A loop serine, with a lysine nearby, marked the site on this target, an archaeal peptidase S24/S26A/S26B/S26C domain-containing protein.

Target sequence: MAQIQAVIVGESMSPTLADGQMVIFSTPEERKPSPNDIVLFSHPYKRMNLVKRISHITDEGKYFMVGDNSDLLSSEDSHNFGPIAGEKIMGVLRETD

Starting minibinder, 88 residues: SNALDLEEAGNIIELLMSAREKEGGGPREEEEYYRKAKENIDEEAEEVLKELREKLDPKEFKRIERAIRIAVKAFKSSDMPVIIVFAQ

Predicted complex (target, then binder):
């Protein structure tokens, strides 16, 4: 079983994911991350786990993370801390229909 | 949000994740580990919540409290790790 249950805290993925929502992620070994996937990953320098959408993969093979909430002036994503190395990604949620 | 306050919420994440990582040995030892973890998680969660109430503003505390209680309930009803994930 290659799954992680997660409770979402915050609004940066609204309306796609709601505050308090329970989500199940698949591990990257079961499913490789790709653009438009929602991913669970480790913050590069704080002790916290984040959820964001992959905007694109950089020329260096890193993942540029963005939030879905257009109403926020800023969010804790790759605009703040840069693109994320793949080994930081712990879970993938494929965008379904 | 205050980085220190998020780090303390992250300690609950590490506690719930570490329940999975501490599974070793055979099925009997794993079953006993989860039983003990389920017995302890309520007290540990209340200790963390008491501390967070003093450090977070009321709105942020309510949000994190709700998430911790959902995660504890999910952990107690399954043998699956549960984490708190931030959409900040």
């Amino acid at each position: 079983m290659a799954q992680i249950q997660a409770v979402i805290v915050g609004e940066s993925m609204s309306p796609t994911l709601a505050d308090g929502q329970m989500v199940i992620f698949s591990t990257p070994e079961e499913r490789k991350p790709s653009p438009n996937d929602i991913v669970l990953f480790s913050h590069p320098y704080k002790r916290m786990n984040l959820v964001k959408r992959i905007s694109h993969i950089t020329d260096e093979g890193k993942y540029f993370m963005v939030g879905d909430n257009s109403d926020l002036l800023s969010s804790e994503d790759s605009h703040n801390f840069g693109p994320i190395a793949g080994e930081k990604i712990m879970g993938v949620l494929r965008e379904t229909d | 949000s205050n980085a220190l306050d998020l780090e303390e919420a992250g300690n609950i994440i590490e506690l719930l994740m570490s329940a999975r990582e501490k599974e070793g040995g055979g099925p009997r030892e794993e079953e006993e580990y989860y039983r003990k973890a389920k017995e302890n998680i309520d007290e540990e969660a209340e200790e963390v919540l008491k501390e967070l109430r003093e450090k977070l503003d009321p709105k942020e505390f309510k949000r994190i409290e709700r998430a911790i209680r959902i995660a504890v309930k999910a952990f107690k009803s399954s043998d699956m790790p549960v984490i708190i994930v931030f959409a900040q």

The binder's terminal strand paired with the target's Gln5 to Val9 and Asn49 to Val51, ending beside its Ser12 and Lys52. Binder helix 1 faced the target's Arg47, and helix 3 its Val7, Val9 and Asp19. All structures and binding outcomes here were computed, not measured. Each design edited the baseline, the best binder up to that point.

## Design 1

The edits were leucine 6 to valine and alanine 74 to tyrosine. Leu6 had no lasting target contact, and Ala74 grazed the target's Met22. In our computational screen, binding was predicted to stay about the same, so the baseline stood. Val6 reached the target's Met48 and Tyr74 leaned on its Met22, without evident benefit.

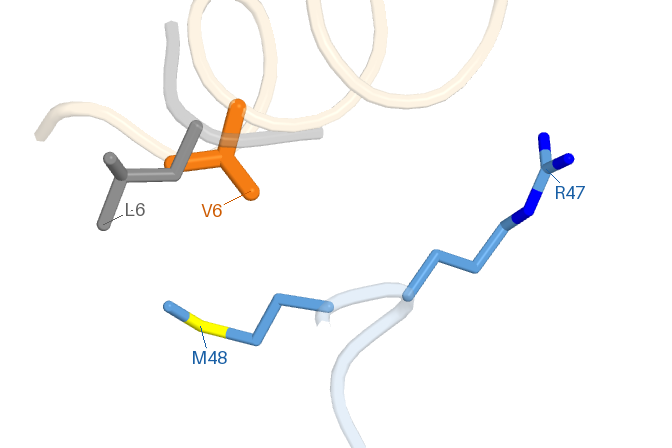
Leucine 6 to valine beside Arg47 and Met48, with the old side chain gray, the new one orange and target residues blue. Each close-up shows one of several predicted models, with close polar atoms joined by dashes; the description keeps to bonds found in a majority of the models.

## Design 2

Arginine 63 to asparagine came with valine 82 to leucine. Arg63 had lain against the target's Val9 and salt-bridged its Asp19, while Val82 touched its Gln5. This form was predicted to grip far less tightly and was dropped. Leu82 added the target's Val7, but short, neutral Asn63 lost contact. The missing salt bridge probably hurt, though neither edit was tested alone.

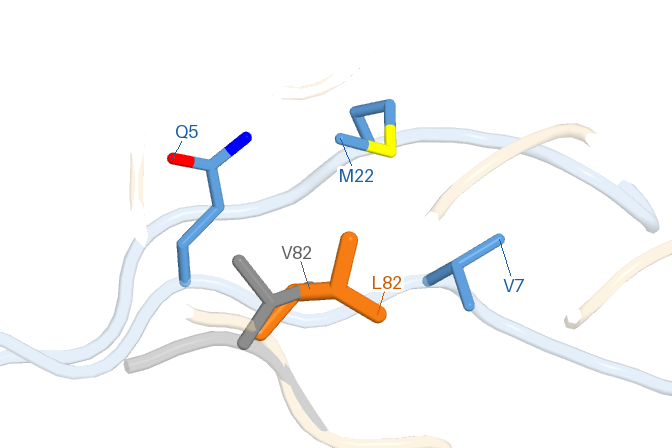
Valine 82 to leucine, with target Gln5, Val7 and Met22.

## Design 3

This design combined alanine 67 to methionine and phenylalanine 86 to glutamine. Ala67 had skimmed the target's Val7 and Val9. Phe86 had covered its Val9 and Met48, with backbone bonds to Asn49 and Val51. Modeling suggested much looser binding, and the baseline stayed. No reliable pose emerged. Glutamine may have suited the greasy patch poorly, or methionine may have crowded it.

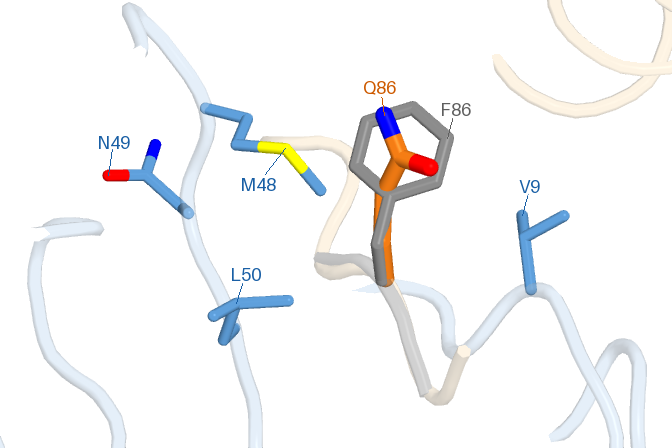
Phenylalanine 86 to glutamine, with target Val9, Met48, Asn49 and Leu50.

## Design 4

The edits were asparagine 11 to tyrosine and alanine 87 to tyrosine. Asn11 had brushed the target's Arg47. Ala87 had nestled against its Gly10 and Met13, hydrogen-bonding through the backbone to Val9, Glu11 and Ser12. The pair was predicted to weaken binding and was discarded. Tyr11 made no lasting contact, and Tyr87 kept only the bond to target Val9, suggesting that the ring did not fit.

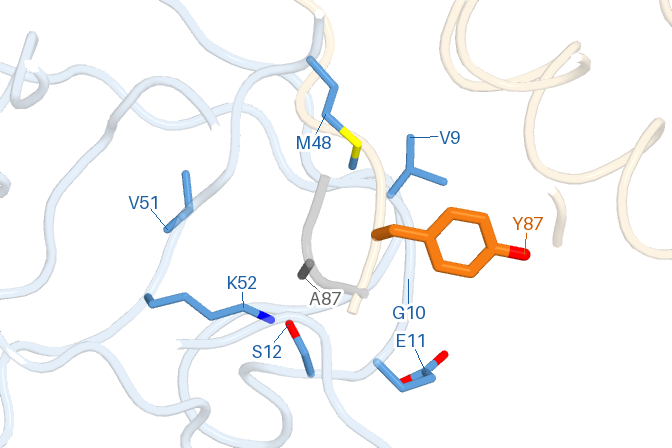
Alanine 87 to tyrosine, with target Val9 to Ser12, Met48, Val51 and Lys52.

## Design 5

Isoleucine 70 to leucine accompanied valine 85 to isoleucine. Ile70 had rested on the target's Val7, and Val85 sat among its Ala6, Leu40, Leu50 and Val51. This form had a weaker predicted grip and was not kept. Leu70 still met target Val7, while Ile85 gained the target's Ile8, Phe25 and Asn49 and lost Leu50. The wider reach may have reflected crowding in a shallow pocket.

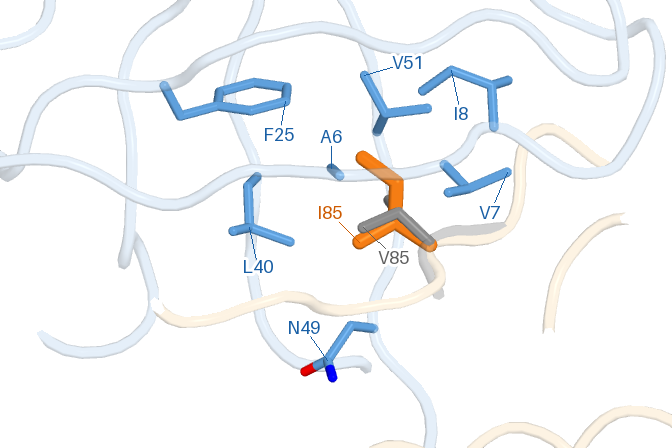
Valine 85 to isoleucine, with target Ala6, Val7, Ile8, Phe25, Leu40, Asn49 and Val51.

## Design 6

The edits were glutamate 7 to serine and alanine 19 to valine. Glu7 had salt-bridged the target's Arg47, and Ala19 had no regular partner. The modeled complex suggested little change in binding, leaving the baseline in place. Ser7 still touched that arginine and Val19 remained unengaged, so the salt bridge appeared dispensable.

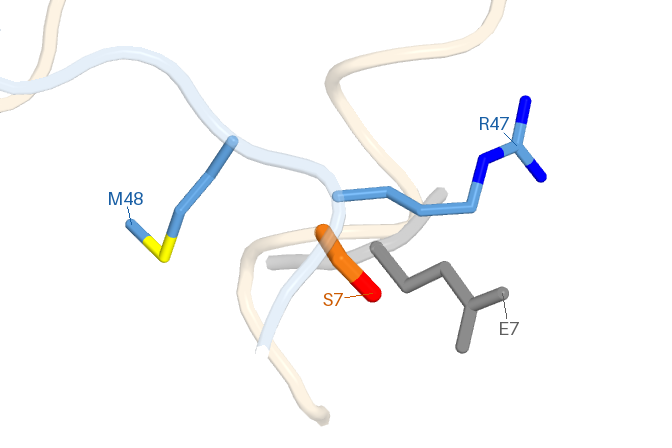
Glutamate 7 to serine, with target Arg47 and Met48.

## Design 7

Glutamate 14 to aspartate came with isoleucine 83 to valine. Glu14 had no lasting contact, while Ile83 lay against the target's Ile4, Ala6 and Leu40. Binding was predicted to be essentially unchanged, and neither edit was carried forward. Asp14 salt-bridged the target's Arg47 as binder Glu7 stopped leaning on it. Val83 lost target Leu40 but kept its strand pairing, which may have mattered more.

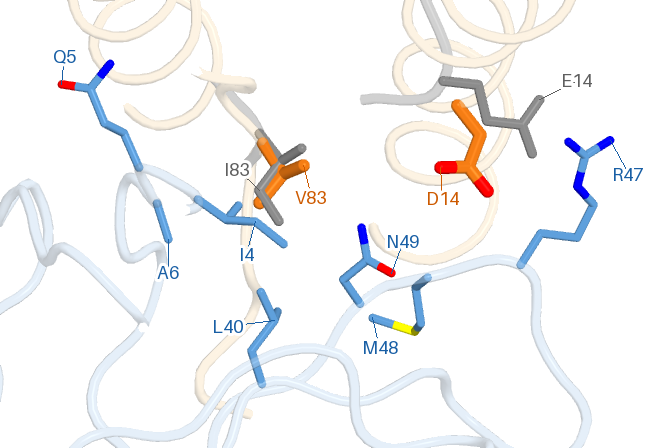
Isoleucine 83 to valine and glutamate 14 to aspartate, with target Ile4 to Ala6, Leu40 and Arg47 to Asn49.

## Design 8

The edits were glycine 10 to serine and arginine 20 to proline, neither at a residue in regular target contact. This form was predicted to grip more tightly and became the baseline. Ser10 hydrogen-bonded to the backbone of the target's Arg47 and touched its Met48, while binder Glu14 gained a salt bridge to that arginine. Pro20 made no lasting contact. Replacing flexible glycine may have steadied helix 1, or proline may have stiffened the following loop.

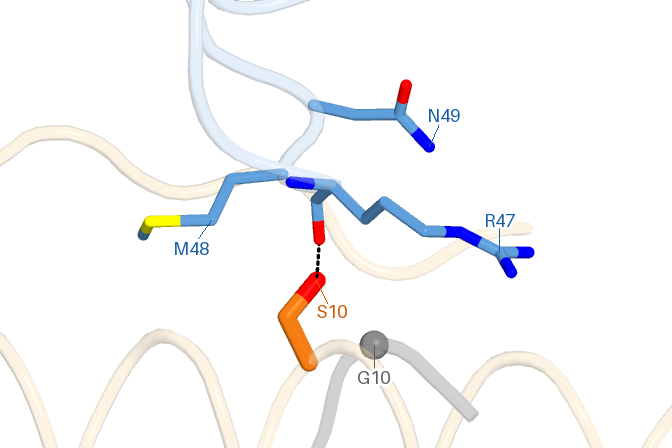
Glycine 10 to serine, with target Arg47, Met48 and Asn49.

## Design 9

Valine 85 to tryptophan was paired with glutamine 88 to phenylalanine. Val85 had occupied the pocket by the target's Leu40 and Val51, and Gln88 had backbone bonds to its Ser12, Lys52 and Glu76. Modeling suggested looser binding, so the baseline stayed. The strand slipped by two residues: Trp85 took Ile83's place by the target's Ile4 and Ala6, and Phe88 took Phe86's by its Val9 and Met48. Tryptophan was probably too large for the original pocket.

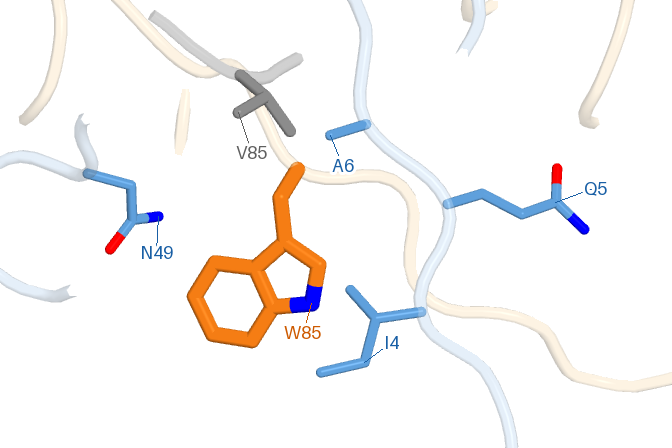
Valine 85 to tryptophan, the old binder laid onto the new pose, with target Ile4, Gln5, Ala6 and Asn49.

## Design 10

The edits were glutamate 7 to tryptophan, proline 81 to asparagine and alanine 87 to tyrosine. Glu7 had touched the target's Lys46 and Met48, Pro81 grazed its Gln5, and Ala87 fitted against its Ser12 loop. Together they were predicted to weaken binding greatly and were dropped. The binder found no dependable placement. Tyr87 was again a suspect, though the other edits could have contributed.

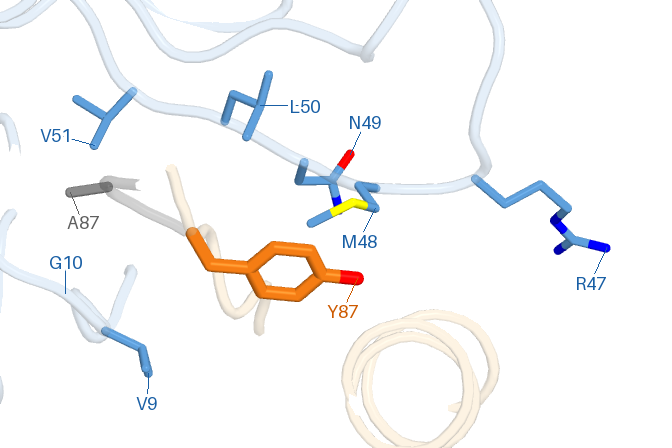
Alanine 87 to tyrosine, the variant laid onto the earlier design's pose, with target Val9, Gly10 and Arg47 to Val51.

## Design 11

Alanine 67 to glutamate accompanied alanine 87 to leucine. Ala67 had sat just off the target's Val7 and Val9, and Ala87 against its Gly10 and Met13. This form had a far weaker predicted grip and was set aside. Its pose was uncertain. Plausibly, glutamate put charge beside nonpolar valines, and leucine overfilled a tight space.

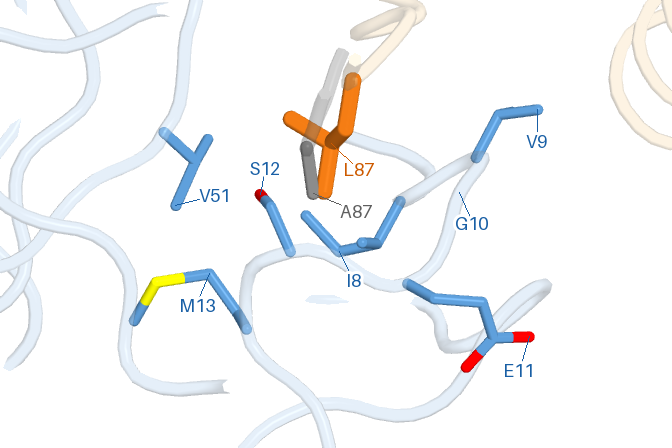
Alanine 87 to leucine, with target Ile8 to Met13 and Val51.

## Design 12

The edits were leucine 4 to alanine and glutamate 54 to arginine, both at residues without lasting target contact. The modeled complex suggested tighter binding, making this the baseline. Neither new residue engaged the target. Binder Asn11 and Glu14 gained hydrogen bonds to the target's Arg47 backbone and Asn49, respectively, while binder Ser10 lost its contacts. Helix 1 may have resettled, but the contacts did not clearly explain the gain.

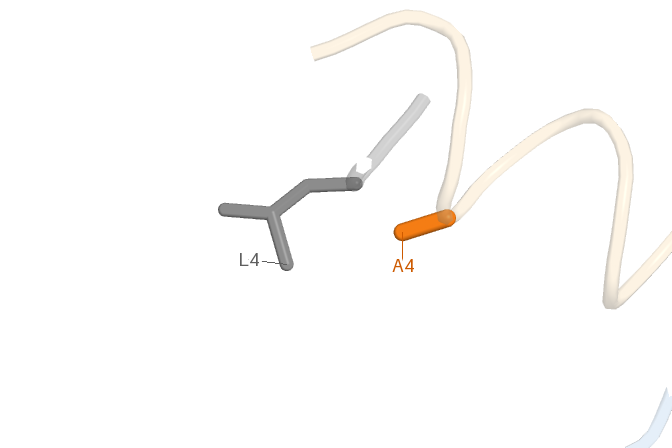
Leucine 4 to alanine, with no target residue close enough to draw.

## Design 13

Glutamate 7 to aspartate came with methionine 80 to phenylalanine. Glu7 had touched the target's Lys46 and Arg47, bonding to the latter's backbone, and Met80 lay on its Gln5. Binding was predicted to weaken sharply, and the baseline stood. Asp7 kept only target Lys46. Phe80 hardly reached target Gln5, and binder Ser78 and Pro81 lost their hydrogen bonds to it. Since position 7 had tolerated serine, disruption at the strand's entrance seemed the likelier cause.

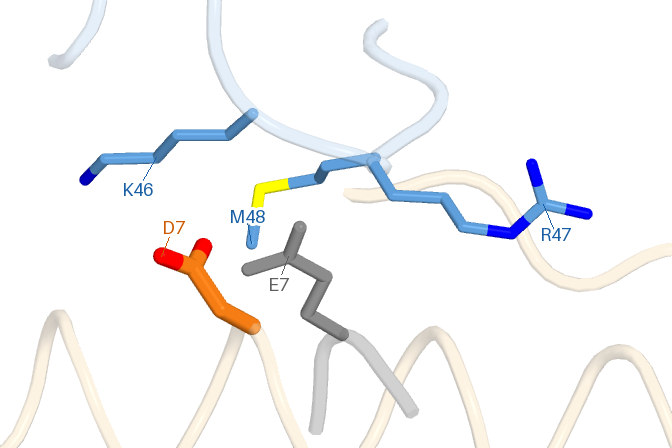
Glutamate 7 to aspartate, with target Lys46, Arg47 and Met48.

## Design 14

The edits were glutamate 14 to tyrosine and valine 85 to isoleucine. Glu14 had hydrogen-bonded to the target's Asn49, and Val85 sat in the pocket by its Leu40. This form was predicted to grip less tightly and was dropped. Tyr14 lay against the target's Arg47, whose backbone lost its bonds to binder Glu7 and Asn11 but gained one to Ser10. Ile85 again reached the target's Ile8 and Phe25. Either the rearrangement or crowding could have been responsible.

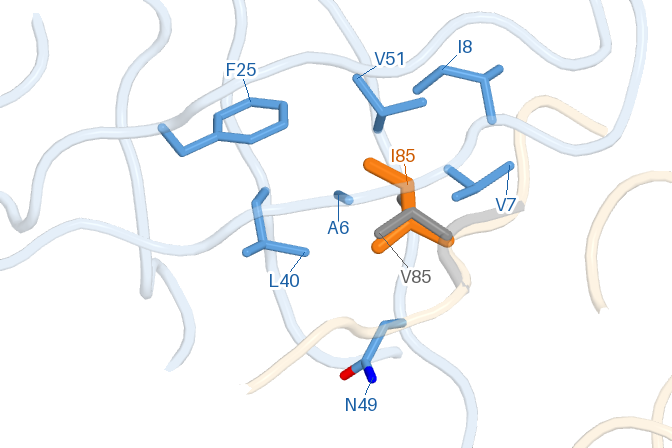
Valine 85 to isoleucine, with target Ala6 to Ile8, Phe25, Leu40, Asn49 and Val51.

## Design 15

Isoleucine 64 to glutamate was combined with valine 85 to isoleucine. Ile64 had brushed the target's Val9, and Val85 held its usual pocket. Modeling suggested far looser binding, so the baseline remained. No trustworthy pose resulted. Earlier Ile85 designs had stayed docked, hinting that charge at position 64 added harm, perhaps by disturbing the binder's fold.

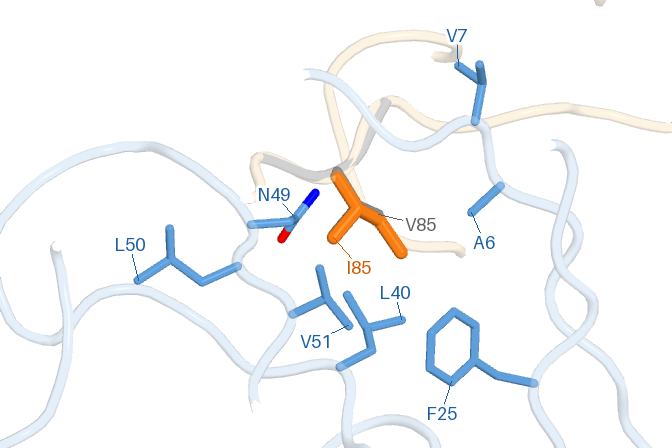
Valine 85 to isoleucine, with target Ala6, Val7, Phe25, Leu40 and Asn49 to Val51.

## Design 16

The edits were alanine 67 to methionine and valine 82 to glutamine. Ala67 had skimmed the target's Val7 and Val9, and Val82 touched its Gln5. The pair was predicted to weaken binding severely and was discarded. As with every enlargement at position 67, no credible pose formed, suggesting little room there. Glutamine also favors strands less than valine does.

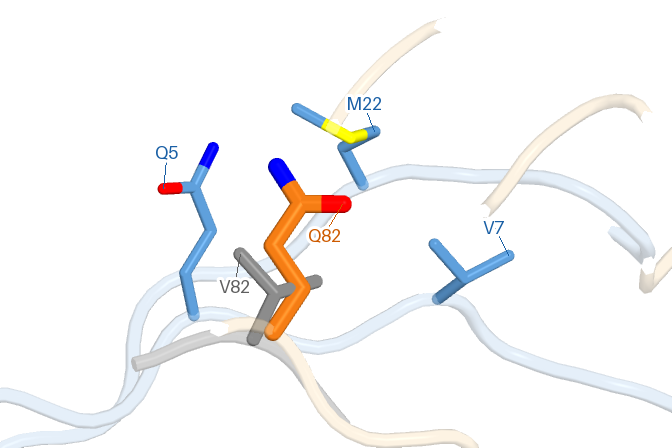
Valine 82 to glutamine, with target Gln5, Val7 and Met22.

## Design 17

The edits were asparagine 11 to glutamate, isoleucine 83 to valine and valine 85 to alanine. Asn11 had bonded to the backbone of the target's Arg47, while Ile83 and Val85 shared its Ala6 and Leu40. This form had a tighter predicted grip and became the baseline. Binder Glu11 salt-bridged that arginine, and Val83 kept its predecessor's contacts. Ala85 retained its backbone pairing but nestled only against target Val51. Charge pairing and a less crowded strand may both have helped, though no edit was isolated.

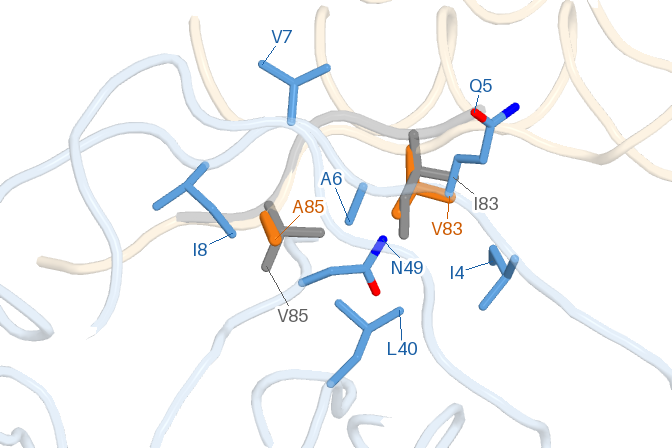
Valine 85 to alanine and isoleucine 83 to valine, with target Ile4 to Ile8, Leu40 and Asn49.

## Design 18

This design combined glutamate 8 to arginine, glutamate 14 to glutamine and lysine 36 to arginine. Glu8 had grazed the target's Arg47, Glu14 bonded to its Asn49, and Lys36 had no regular partner. The modeled complex suggested looser binding, and the baseline stayed. Neither new arginine engaged, Gln14 lost the hydrogen bond, and binder Arg66 lost its salt bridge to target Asp19. A less acidic helix 1 probably suited the target's basic loop less well.

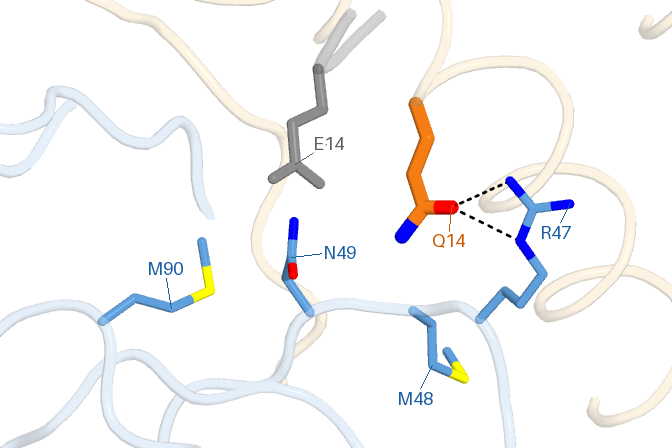
Glutamate 14 to glutamine, with target Arg47, Met48, Asn49 and Met90.

## Design 19

The edits were alanine 74 to threonine, methionine 80 to leucine and alanine 87 to tyrosine. Ala74 had touched the target's Met22, Met80 its Gln5, and Ala87 its Ser12 loop. Binding was predicted to weaken greatly, and the edits were dropped. Thr74 made only glancing contacts, and Leu80 added the target's Gln3. Tyr87 bonded to the backbone of the target's Asp68 but lost its Glu11 and Ser12, again suggesting excess bulk.

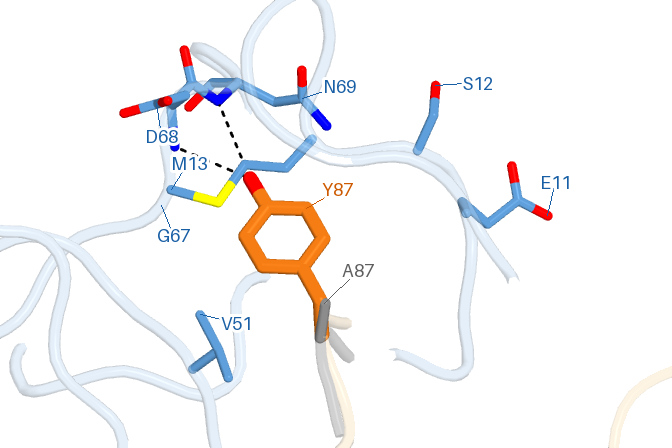
Alanine 87 to tyrosine, with target Glu11 to Met13, Val51 and Gly67 to Asn69.

## What the predictions favored

The best binder was design 17, which carried the edits of designs 8 and 12 as well as its own. It had a confidently modeled interface and was predicted to bind far better than the start.

Final sequence: SNAADLEEASEIIELLMSAPEKEGGGPREEEEYYRKAKENIDEEAEEVLKELRRKLDPKEFKRIERAIRIAVKAFKSSDMPVVIAFAQ

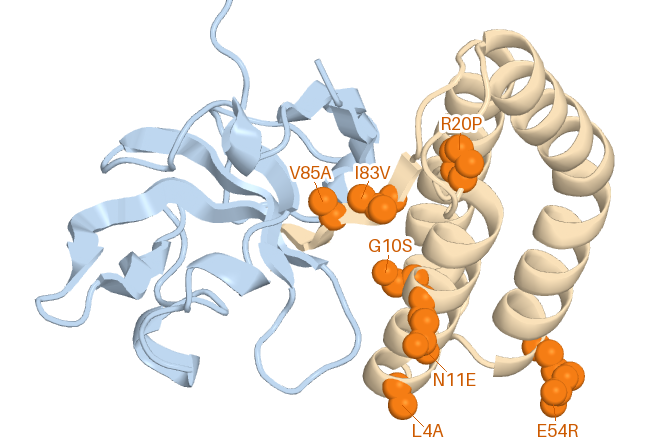
The final complex, with the target pale blue, the binder pale orange and side chains differing from the start as orange spheres.

The predictions favored an interface carried by backbone pairing from binder positions 81 to 88, with valine or isoleucine at 83, alanine at 85 and 87, and Phe86 over the target's Val9 and Met48. On helix 1, they favored acidic residues at 11 and 14, facing the target's Arg47 and Asn49. On helix 3, they favored keeping Arg63 and Arg66 by the target's Asp19, small Ala67, and nonpolar Ile70 against its Val7.

Because edits came in groups, these preferences remained inferences. The changes to avoid were added bulk at binder positions 67, 85 or 87, charge at 64 or 67, and anything that unsettled positions 80 to 82 beside the target's Gln5.